The target is the antitoxin HicB from Chromatiales, possibly one domain of it, and the binder is a nanobody; both chains are numbered sequentially.

Target sequence: MNVNCYIYQITWSPEDDAYLGRCVEFPALSWLASTPEEALLGIRQVIADVIADLEINAESIPEPVDKKHYCKAA

Starting nanobody, the first template: EVQLVESGGGLVQAGGFLRLSCELRGSNFIRSYMAWFRQAPGKEREFVAGMSWKTNYAEFVKGRFTISRDNAKSTVYLQMSSLKPEDTAIYFCARKYGNAGSPDPESYDYWGRGTQVTVSS

A model of the two together, with the target as the first chain:
């Protein structure tokens, strides 16, 4: 599964005094980091870990909602 | 298989201390938020403390408990001191992916069996 096809959002969280990485397709997941770049890397890694668990358990994996604008052509 | 292995509960007198341990097996500890919840008879499960990048404590803790972790052992600890009879409950370890916590039990995907803490007056 290509995690780069998902929609990522990086925002500043005043409550956490940190950047927050989120993913539209996995709304319960997030990652806090001191830079926007680290927040993006972290949320991607969390998503990759979750997908591996879903595959092991033969569970469905969320489909990217906008492949046209977020997915590189094969 | 993901497992949470708890230990350290028991019976203590008021004013005493306990240290709870919870080892995460079969999943990525570094990318996990580890939390302790507790449940007294007839009450809902409530957040006590959690840890990943930052630490979070419920207000009722008031500095009496300290959460810590040992990444090499994939283990989170809850050091409990100045224990009160009101702290009597089953304490559960829980995990969610990510490094941001939640007070909502439904946000956590794996749970330990729980360990009984009983504080006598």
């Amino acid at each position: 599964m290509n995690v780069n096809c998902y929609i990522y959002q990086i925002t500043w969280s005043p409550e956490d005094d940190a950047y927050l990485g989120r993913c539209v397709e996995f709304p319960a997941l997030s990652w806090l980091a001191s830079t926007p770049e680290e927040a993006l890397l972290g949320i991607r890694q969390v998503i990759a870990d979750v997908i591996a668990d879903l595959e092991i358990n033969a569970e469905s994996i969320p489909e990217p909602v906008d492949k046209k604008h977020y997915c590189k052509a094969a | 298989e993901v497992q949470l292995v708890e230990s350290g509960g028991g019976l203590v007198q008021a004013g005493g201390f306990l240290r709870l341990s919870c080892e995460l097996r079969g999943s990525n500890f570094i990318r996990s938020y580890m939390a302790w919840f507790r449940q007294a008879p007839g009450k809902e499960r409530e957040f006590v403390a959690g840890m990943s990048w930052k630490t979070n404590y419920a207000e009722f803790v008031k500095g009496r408990f300290t959460i810590s972790r040992d990444n090499a052992k994939s283990t989170v600890y809850l050091q409990m001191s100045s224990l009160k009879p009101e702290d009597t409950a089953i304490y559960f370890c829980a995990r969610k992916y990510g490094n941001a916590g939640s007070p909502d039990p439904e946000s956590y995907d794996y749970w330990g069996r729980g360990t009984q803490v009983t504080v006598s007056s």

All structures and outcomes described here were computed, by predicting each complex and judging its binding interface; none was measured.

## Trial 1: N99K

N99 sits in CDR3. In the template it packed against the target's W31 and L32, and its side chain hydrogen-bonded to the backbone of L32. The swap put a longer, positively charged lysine there.

Put simply, N99K was predicted to make this binder stick to the target less tightly. The mutant could not be placed reliably on the target, so its new contacts are unknown. The likely loss is asparagine's compact, polar fit beside W31 and L32. The template stayed as it was.

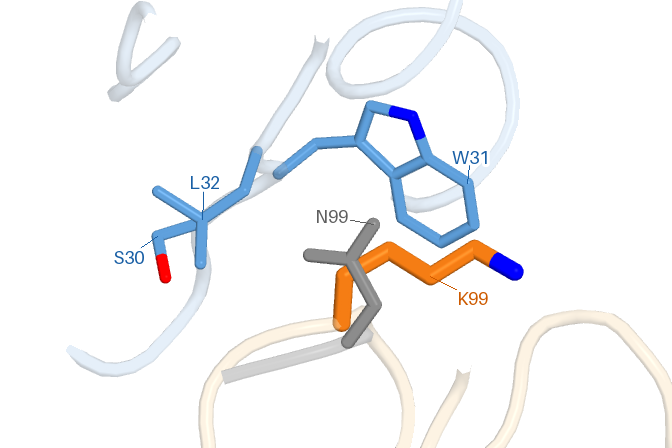
N99K, with the old side chain in gray, the new one in orange and the target's S30, W31 and L32 in blue, laid onto the earlier design's pose. Dashes in these pictures mark polar contacts in a single prediction; the description keeps to bonds found in a majority of the models.

## Trial 2: S27D

S27, in CDR1, came only marginally close to the target's D53. The swap replaced its small, neutral side chain with a negatively charged one.

For S27D, binding was predicted to deteriorate versus the template. No trustworthy placement emerged, so there are no new contacts to describe. A plausible reason is repulsion, since the new aspartate would bring a negative charge towards the acidic D53. The swap was not kept.

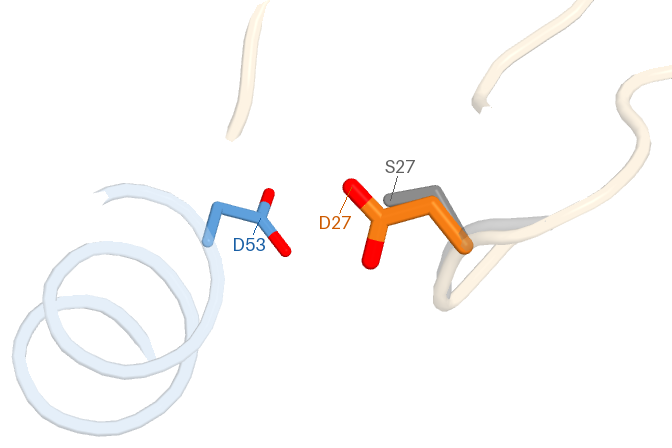
S27D beside the target's D53, laid onto the earlier design's pose.

## Trial 3: Y97K

Y97, in CDR3, was among the busiest residues of the template. It packed against the target's V46, D49, V50 and D53, and also hydrogen-bonded to D53. Lysine exchanged the aromatic ring for a flexible, positively charged chain.

The Y97K mutant's predicted binding to the target underperformed the template. Its position on the target was too uncertain to read contacts from. Lysine's charge should suit the nearby acids, so the loss of the aromatic ring probably mattered more. The template was unchanged.

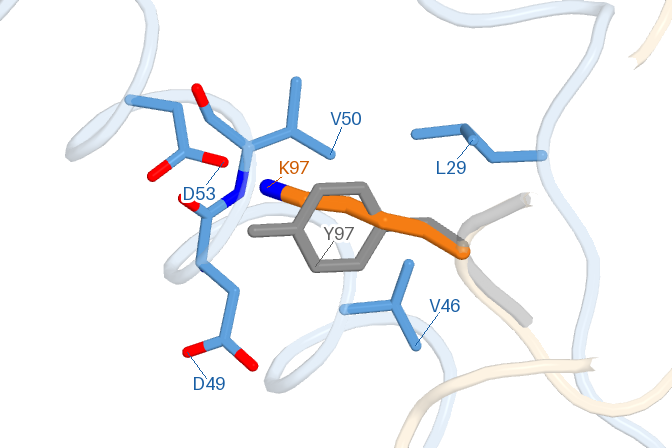
Y97K near the target's L29, V46, D49, V50 and D53, laid onto the earlier design's pose.

## Trial 4: N99V

This mutant returned to N99, which still packed against the target's W31 and L32 and hydrogen-bonded to the backbone of L32. Valine is similar in size to asparagine but purely hydrophobic.

Put simply, N99V was predicted to make this binder stick to the target less tightly. Again the model gave no dependable placement. Valine's side chain cannot form hydrogen bonds, so the link to L32 could not have survived, which probably contributed. The swap was dropped.

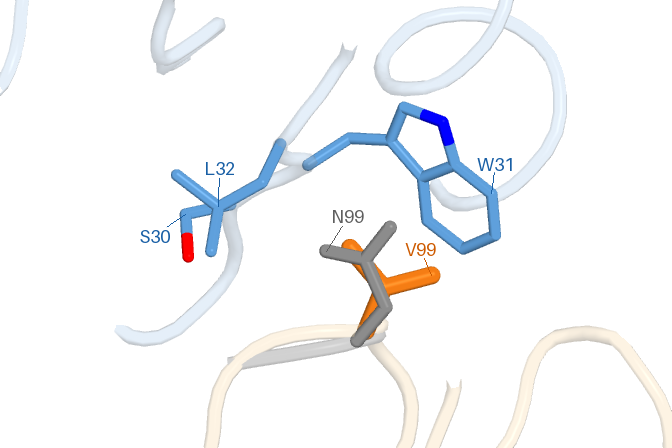
N99V near the target's S30, W31 and L32, laid onto the earlier design's pose.

## Trial 5: N99R

At the same position, with the same contacts to the target's W31 and L32 at stake, arginine brought a long, positively charged side chain that can still form hydrogen bonds.

For N99R, binding was predicted to deteriorate versus the template. The mutant's pose was not reliable enough to show what arginine would touch. Hydrogen-bonding ability alone evidently did not rescue the position, and arginine's much greater size may be the problem. The template carried on without it.

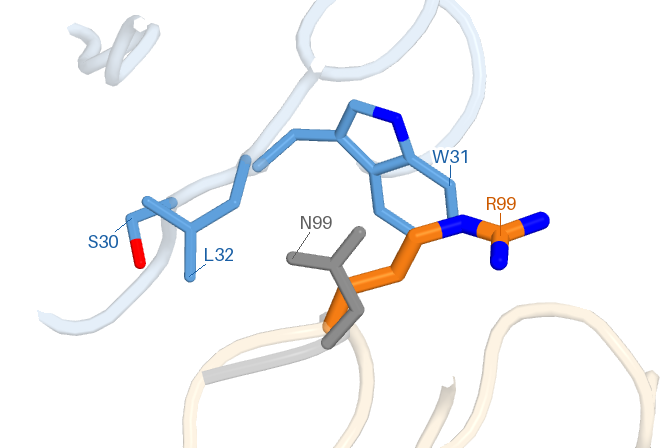
N99R near the target's S30, W31 and L32, laid onto the earlier design's pose.

## Trial 6: N99F

Phenylalanine offered N99's neighbors, the target's W31 and L32, a large aromatic ring in place of a small amide that packed on both and hydrogen-bonded to the backbone of L32.

The N99F mutant's predicted binding to the target underperformed the template. Once more, no placement could be trusted. The ring might have been expected to suit a hydrophobic neighborhood, but it is bulky and its side chain cannot replace the hydrogen bond, a likely double cost. N99 was retained.

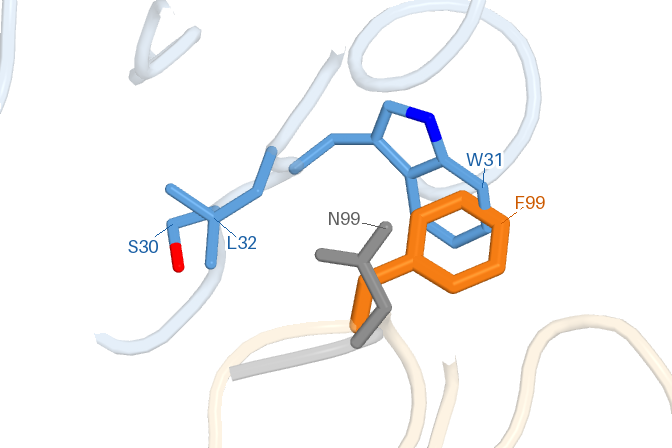
N99F near the target's S30, W31 and L32, laid onto the earlier design's pose.

## Trial 7: G98N

G98 lies in CDR3 between Y97 and N99. Having no side chain, it made only slight contact with the target's S30, W31 and V46. The swap added a polar side chain.

Put simply, G98N was predicted to make this binder stick to the target less tightly. The complex was not modelled with confidence, leaving the asparagine's surroundings unknown. One inference is that there is little room for a side chain this close to the target. The glycine stayed in the template.

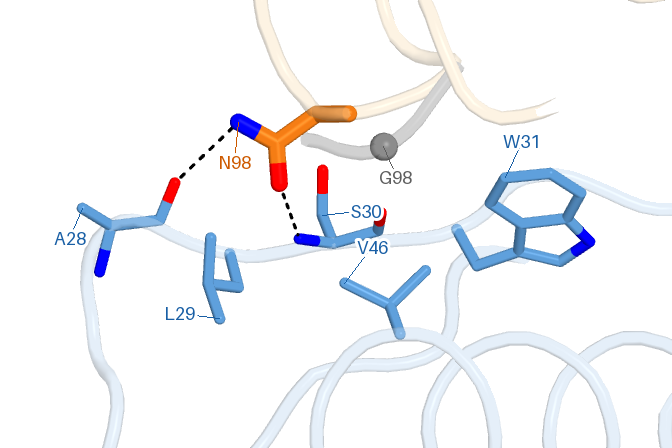
G98N near the target's A28, L29, S30, W31 and V46.

## Trial 8: N28Q

N28, in CDR1, only skirted the target's D49. Glutamine carries the same amide group on a side chain one carbon longer.

For N28Q, binding was predicted to improve over the template. Q28 now packed against D49 and hydrogen-bonded to it. Nearby, the binder's S27 gained a hydrogen bond to D53, while Y97 gave up its packing on V46. The extra length probably let the amide reach D49. N28Q was carried forward into the new template.

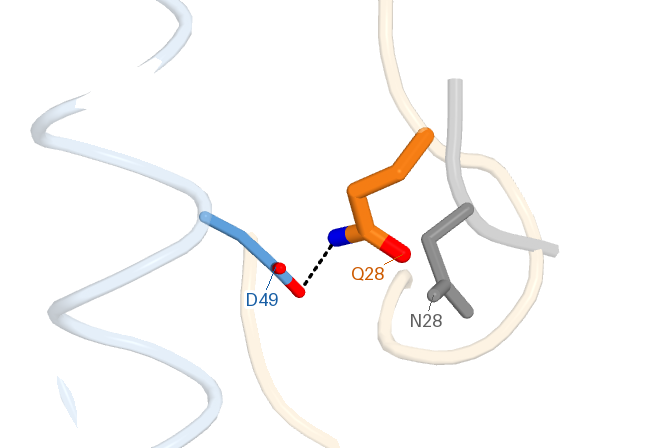
N28Q beside the target's D49.

## Trial 9: Y97N

In the new template, Y97 packed against the target's L29 and V50 and hydrogen-bonded to D53. Asparagine is polar, like the tyrosine's hydroxyl, but much smaller and without a ring.

The Y97N mutant's predicted binding to the target underperformed the template. N97 kept only its packing on V50, losing both L29 and the hydrogen bond to D53. The shorter side chain probably could not cover the same ground. The tyrosine remained.

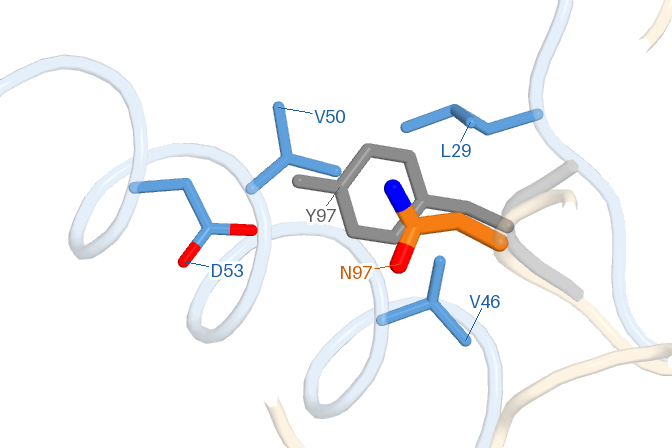
Y97N near the target's L29, V46, V50 and D53.

## Trial 10: A100R

A100, in CDR3, had a single modest role, packing its small side chain against the target's L32. Arginine added length and a positive charge.

Put simply, A100R was predicted to make this binder stick to the target much more tightly. R100 formed a salt bridge with the target's D16 and packed against L20 as well as L32. The likely reason is that arginine met an acid with its charge while its long chain covered hydrophobic surface. This swap joined N28Q in the template.

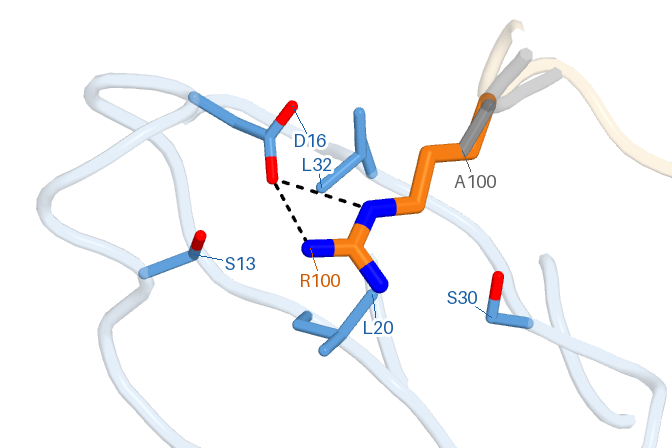
A100R near the target's S13, D16, L20, S30 and L32.

## Trial 11: Y110D

Y110, near the end of CDR3, had no steady contact with the target. The swap turned a large aromatic residue into a small, negatively charged one.

For Y110D, binding was predicted to improve over the template. D110 made no steady contact either. Elsewhere, the binder's R95 gained a salt bridge with the target's D53, while Q28 lost its hydrogen bond to D49 but still packed there. The new salt bridge may account for the gain, though the contacts do not show how a change at 110 produced it. Y110D was added to the template.

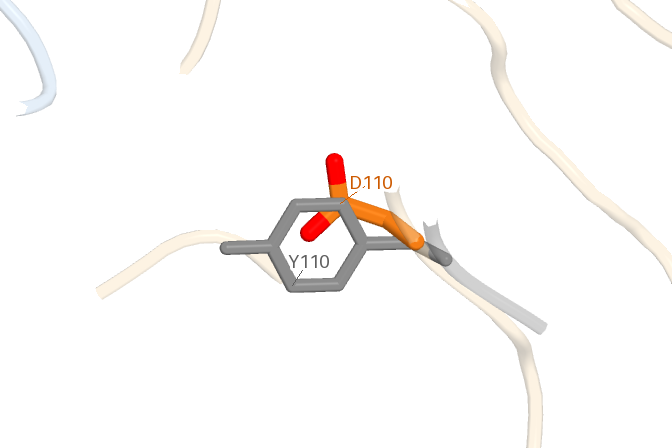
Y110D, at a position with no target residue close enough to be drawn.

## Trial 12: Y97D

Y97 still packed against the target's L29 and V50 and hydrogen-bonded to D53. Aspartate replaced it with a short, negatively charged side chain.

The Y97D mutant's predicted binding to the target fell far below the template's. D97 still packed on L29 and V50, but its hydrogen bond to D53 was gone. So were two other links to D53, from the binder's S27 and R95, although R31 gained packing on D49. Repulsion between D97 and the acidic D53 is a likely contributor. The template kept its tyrosine.

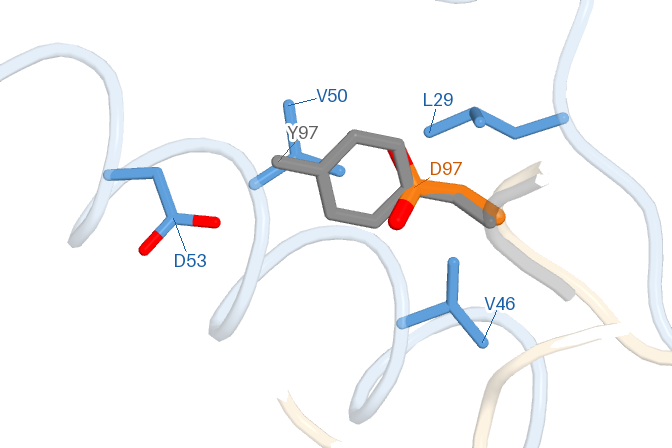
Y97D near the target's L29, V46, V50 and D53.

## Trial 13: K96F

K96, in CDR3, made only a glancing approach to the target's A28. Phenylalanine removed its positive charge and supplied an aromatic ring.

Put simply, K96F was predicted to make this binder stick to the target much less tightly. F96 had no steady contact with the target. R31 and Y97 gained packing on D49, and R100 on D16, but R95 lost its salt bridge with D53. That loss may be part of the answer, yet the contacts do not fully explain so large a drop. The swap was discarded.

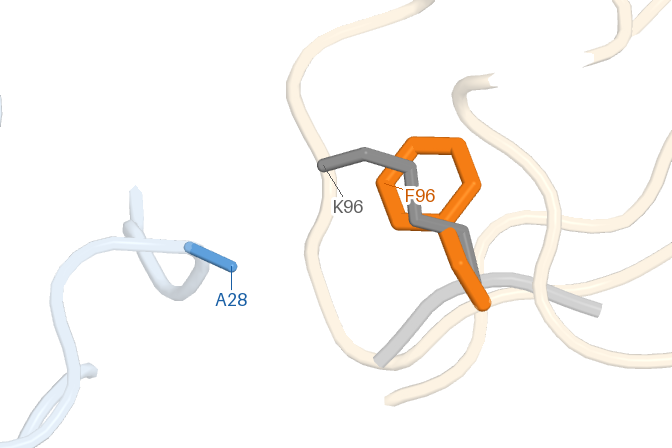
K96F near the target's A28.

## Trial 14: E106S

E106 belongs to CDR3 but had no steady contact with the target. Serine made the side chain smaller and removed its negative charge.

For E106S, binding was predicted to hold about steady versus the template. S106 made no steady contact either, which fits a position with little direct part in the interface. With no clear advantage, the swap was not adopted.

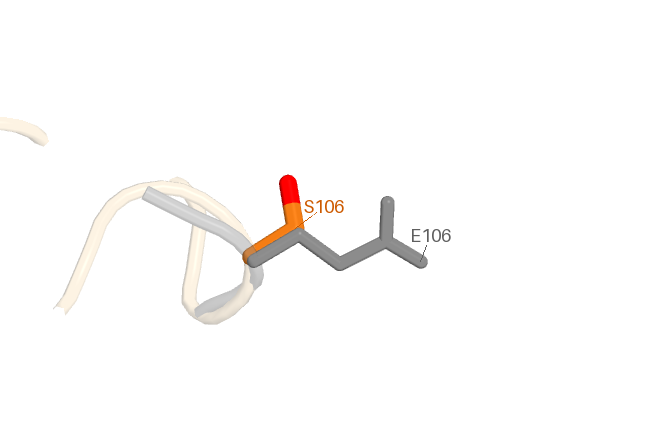
E106S, at a position with no target residue close enough to be drawn.

## Trial 15: G26H

G26, in CDR1, lay at the margin of the interface, just within range of the target's D53. Histidine gave it a sizeable ring that can form hydrogen bonds.

The G26H mutant's predicted binding to the target roughly paralleled the template's. H26 remained as peripheral to D53 as the glycine had been, so the larger side chain probably found no useful partner. The template stayed unchanged.

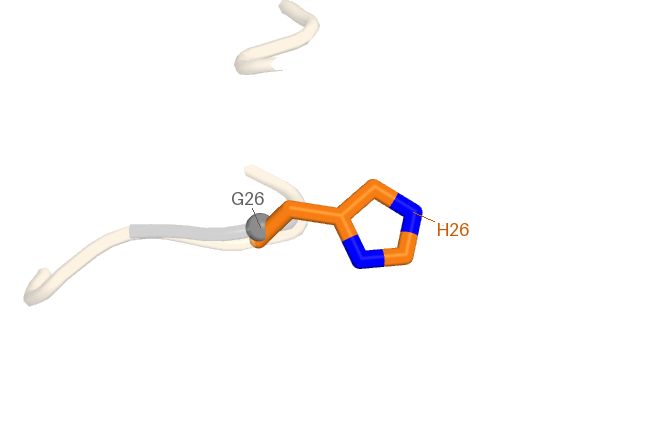
G26H, with no target residue close enough to be drawn.

## Trial 16: R31K

R31, in CDR1, packed against the target's W31, Q45 and V46 and formed a salt bridge with D49. Lysine kept the positive charge but lacked arginine's broad, flat end group.

Put simply, R31K was predicted to make this binder stick to the target much less tightly. K31 kept the salt bridge and packed on D49, but lost W31, Q45 and V46. Also missing were the hydrogen bond from S27 to D53, the packing of Q28 on D49 and the salt bridge from R95 to D53. Arginine's larger packing surface is probably what lysine could not replace. R31 was retained.

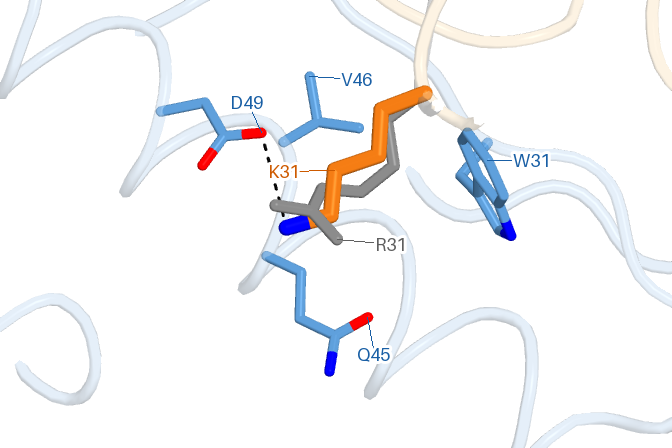
R31K near the target's W31, Q45, V46 and D49.

## The best design and what this target wants

The best design was the template reached with Y110D, carrying N28Q/A100R/Y110D. It was predicted to bind far better than the starting nanobody.

Final nanobody: EVQLVESGGGLVQAGGFLRLSCELRGSQFIRSYMAWFRQAPGKEREFVAGMSWKTNYAEFVKGRFTISRDNAKSTVYLQMSSLKPEDTAIYFCARKYGNRGSPDPESYDDWGRGTQVTVSS

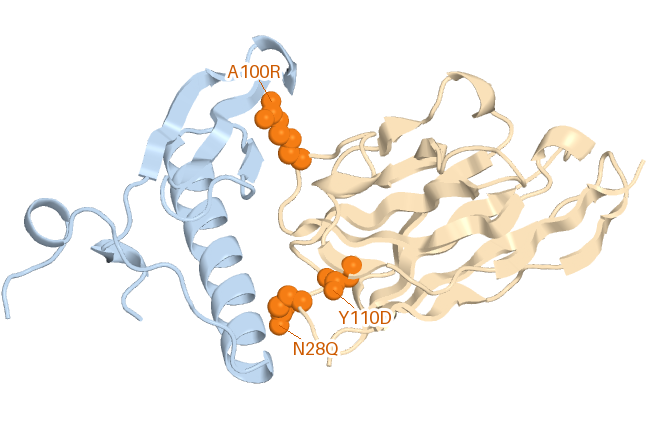
The whole final complex, with the target in pale blue, the binder in pale orange and the changed side chains as orange spheres.

The predictions favor a binder that answers this target's acids with positive or hydrogen-bonding groups while covering the hydrophobic surface between them. R100 does both, pairing with D16 and packing on L20 and L32. R31 does likewise at D49, W31, Q45 and V46, and the lysine result suggests that charge alone is not enough there.

Position 97 favors tyrosine, which combines an aromatic ring with a hydrogen bond to D53; lysine, asparagine and aspartate all fared worse. Position 99 favors asparagine, small and polar beside W31 and L32. Lysine, arginine, valine and phenylalanine all lost ground, though their uncertain poses leave the cause open. At position 28, glutamine's reach to D49 was favored over asparagine's.

The predictions advise against new negative charge facing D53, as at positions 27 and 97, and, on a single trial each, against asparagine at 98 and phenylalanine at 96. Positions 26 and 106 tolerated the one change tried at each. The benefit of aspartate at 110 came without direct contact, so it is a less certain guide than the residues that touch the target.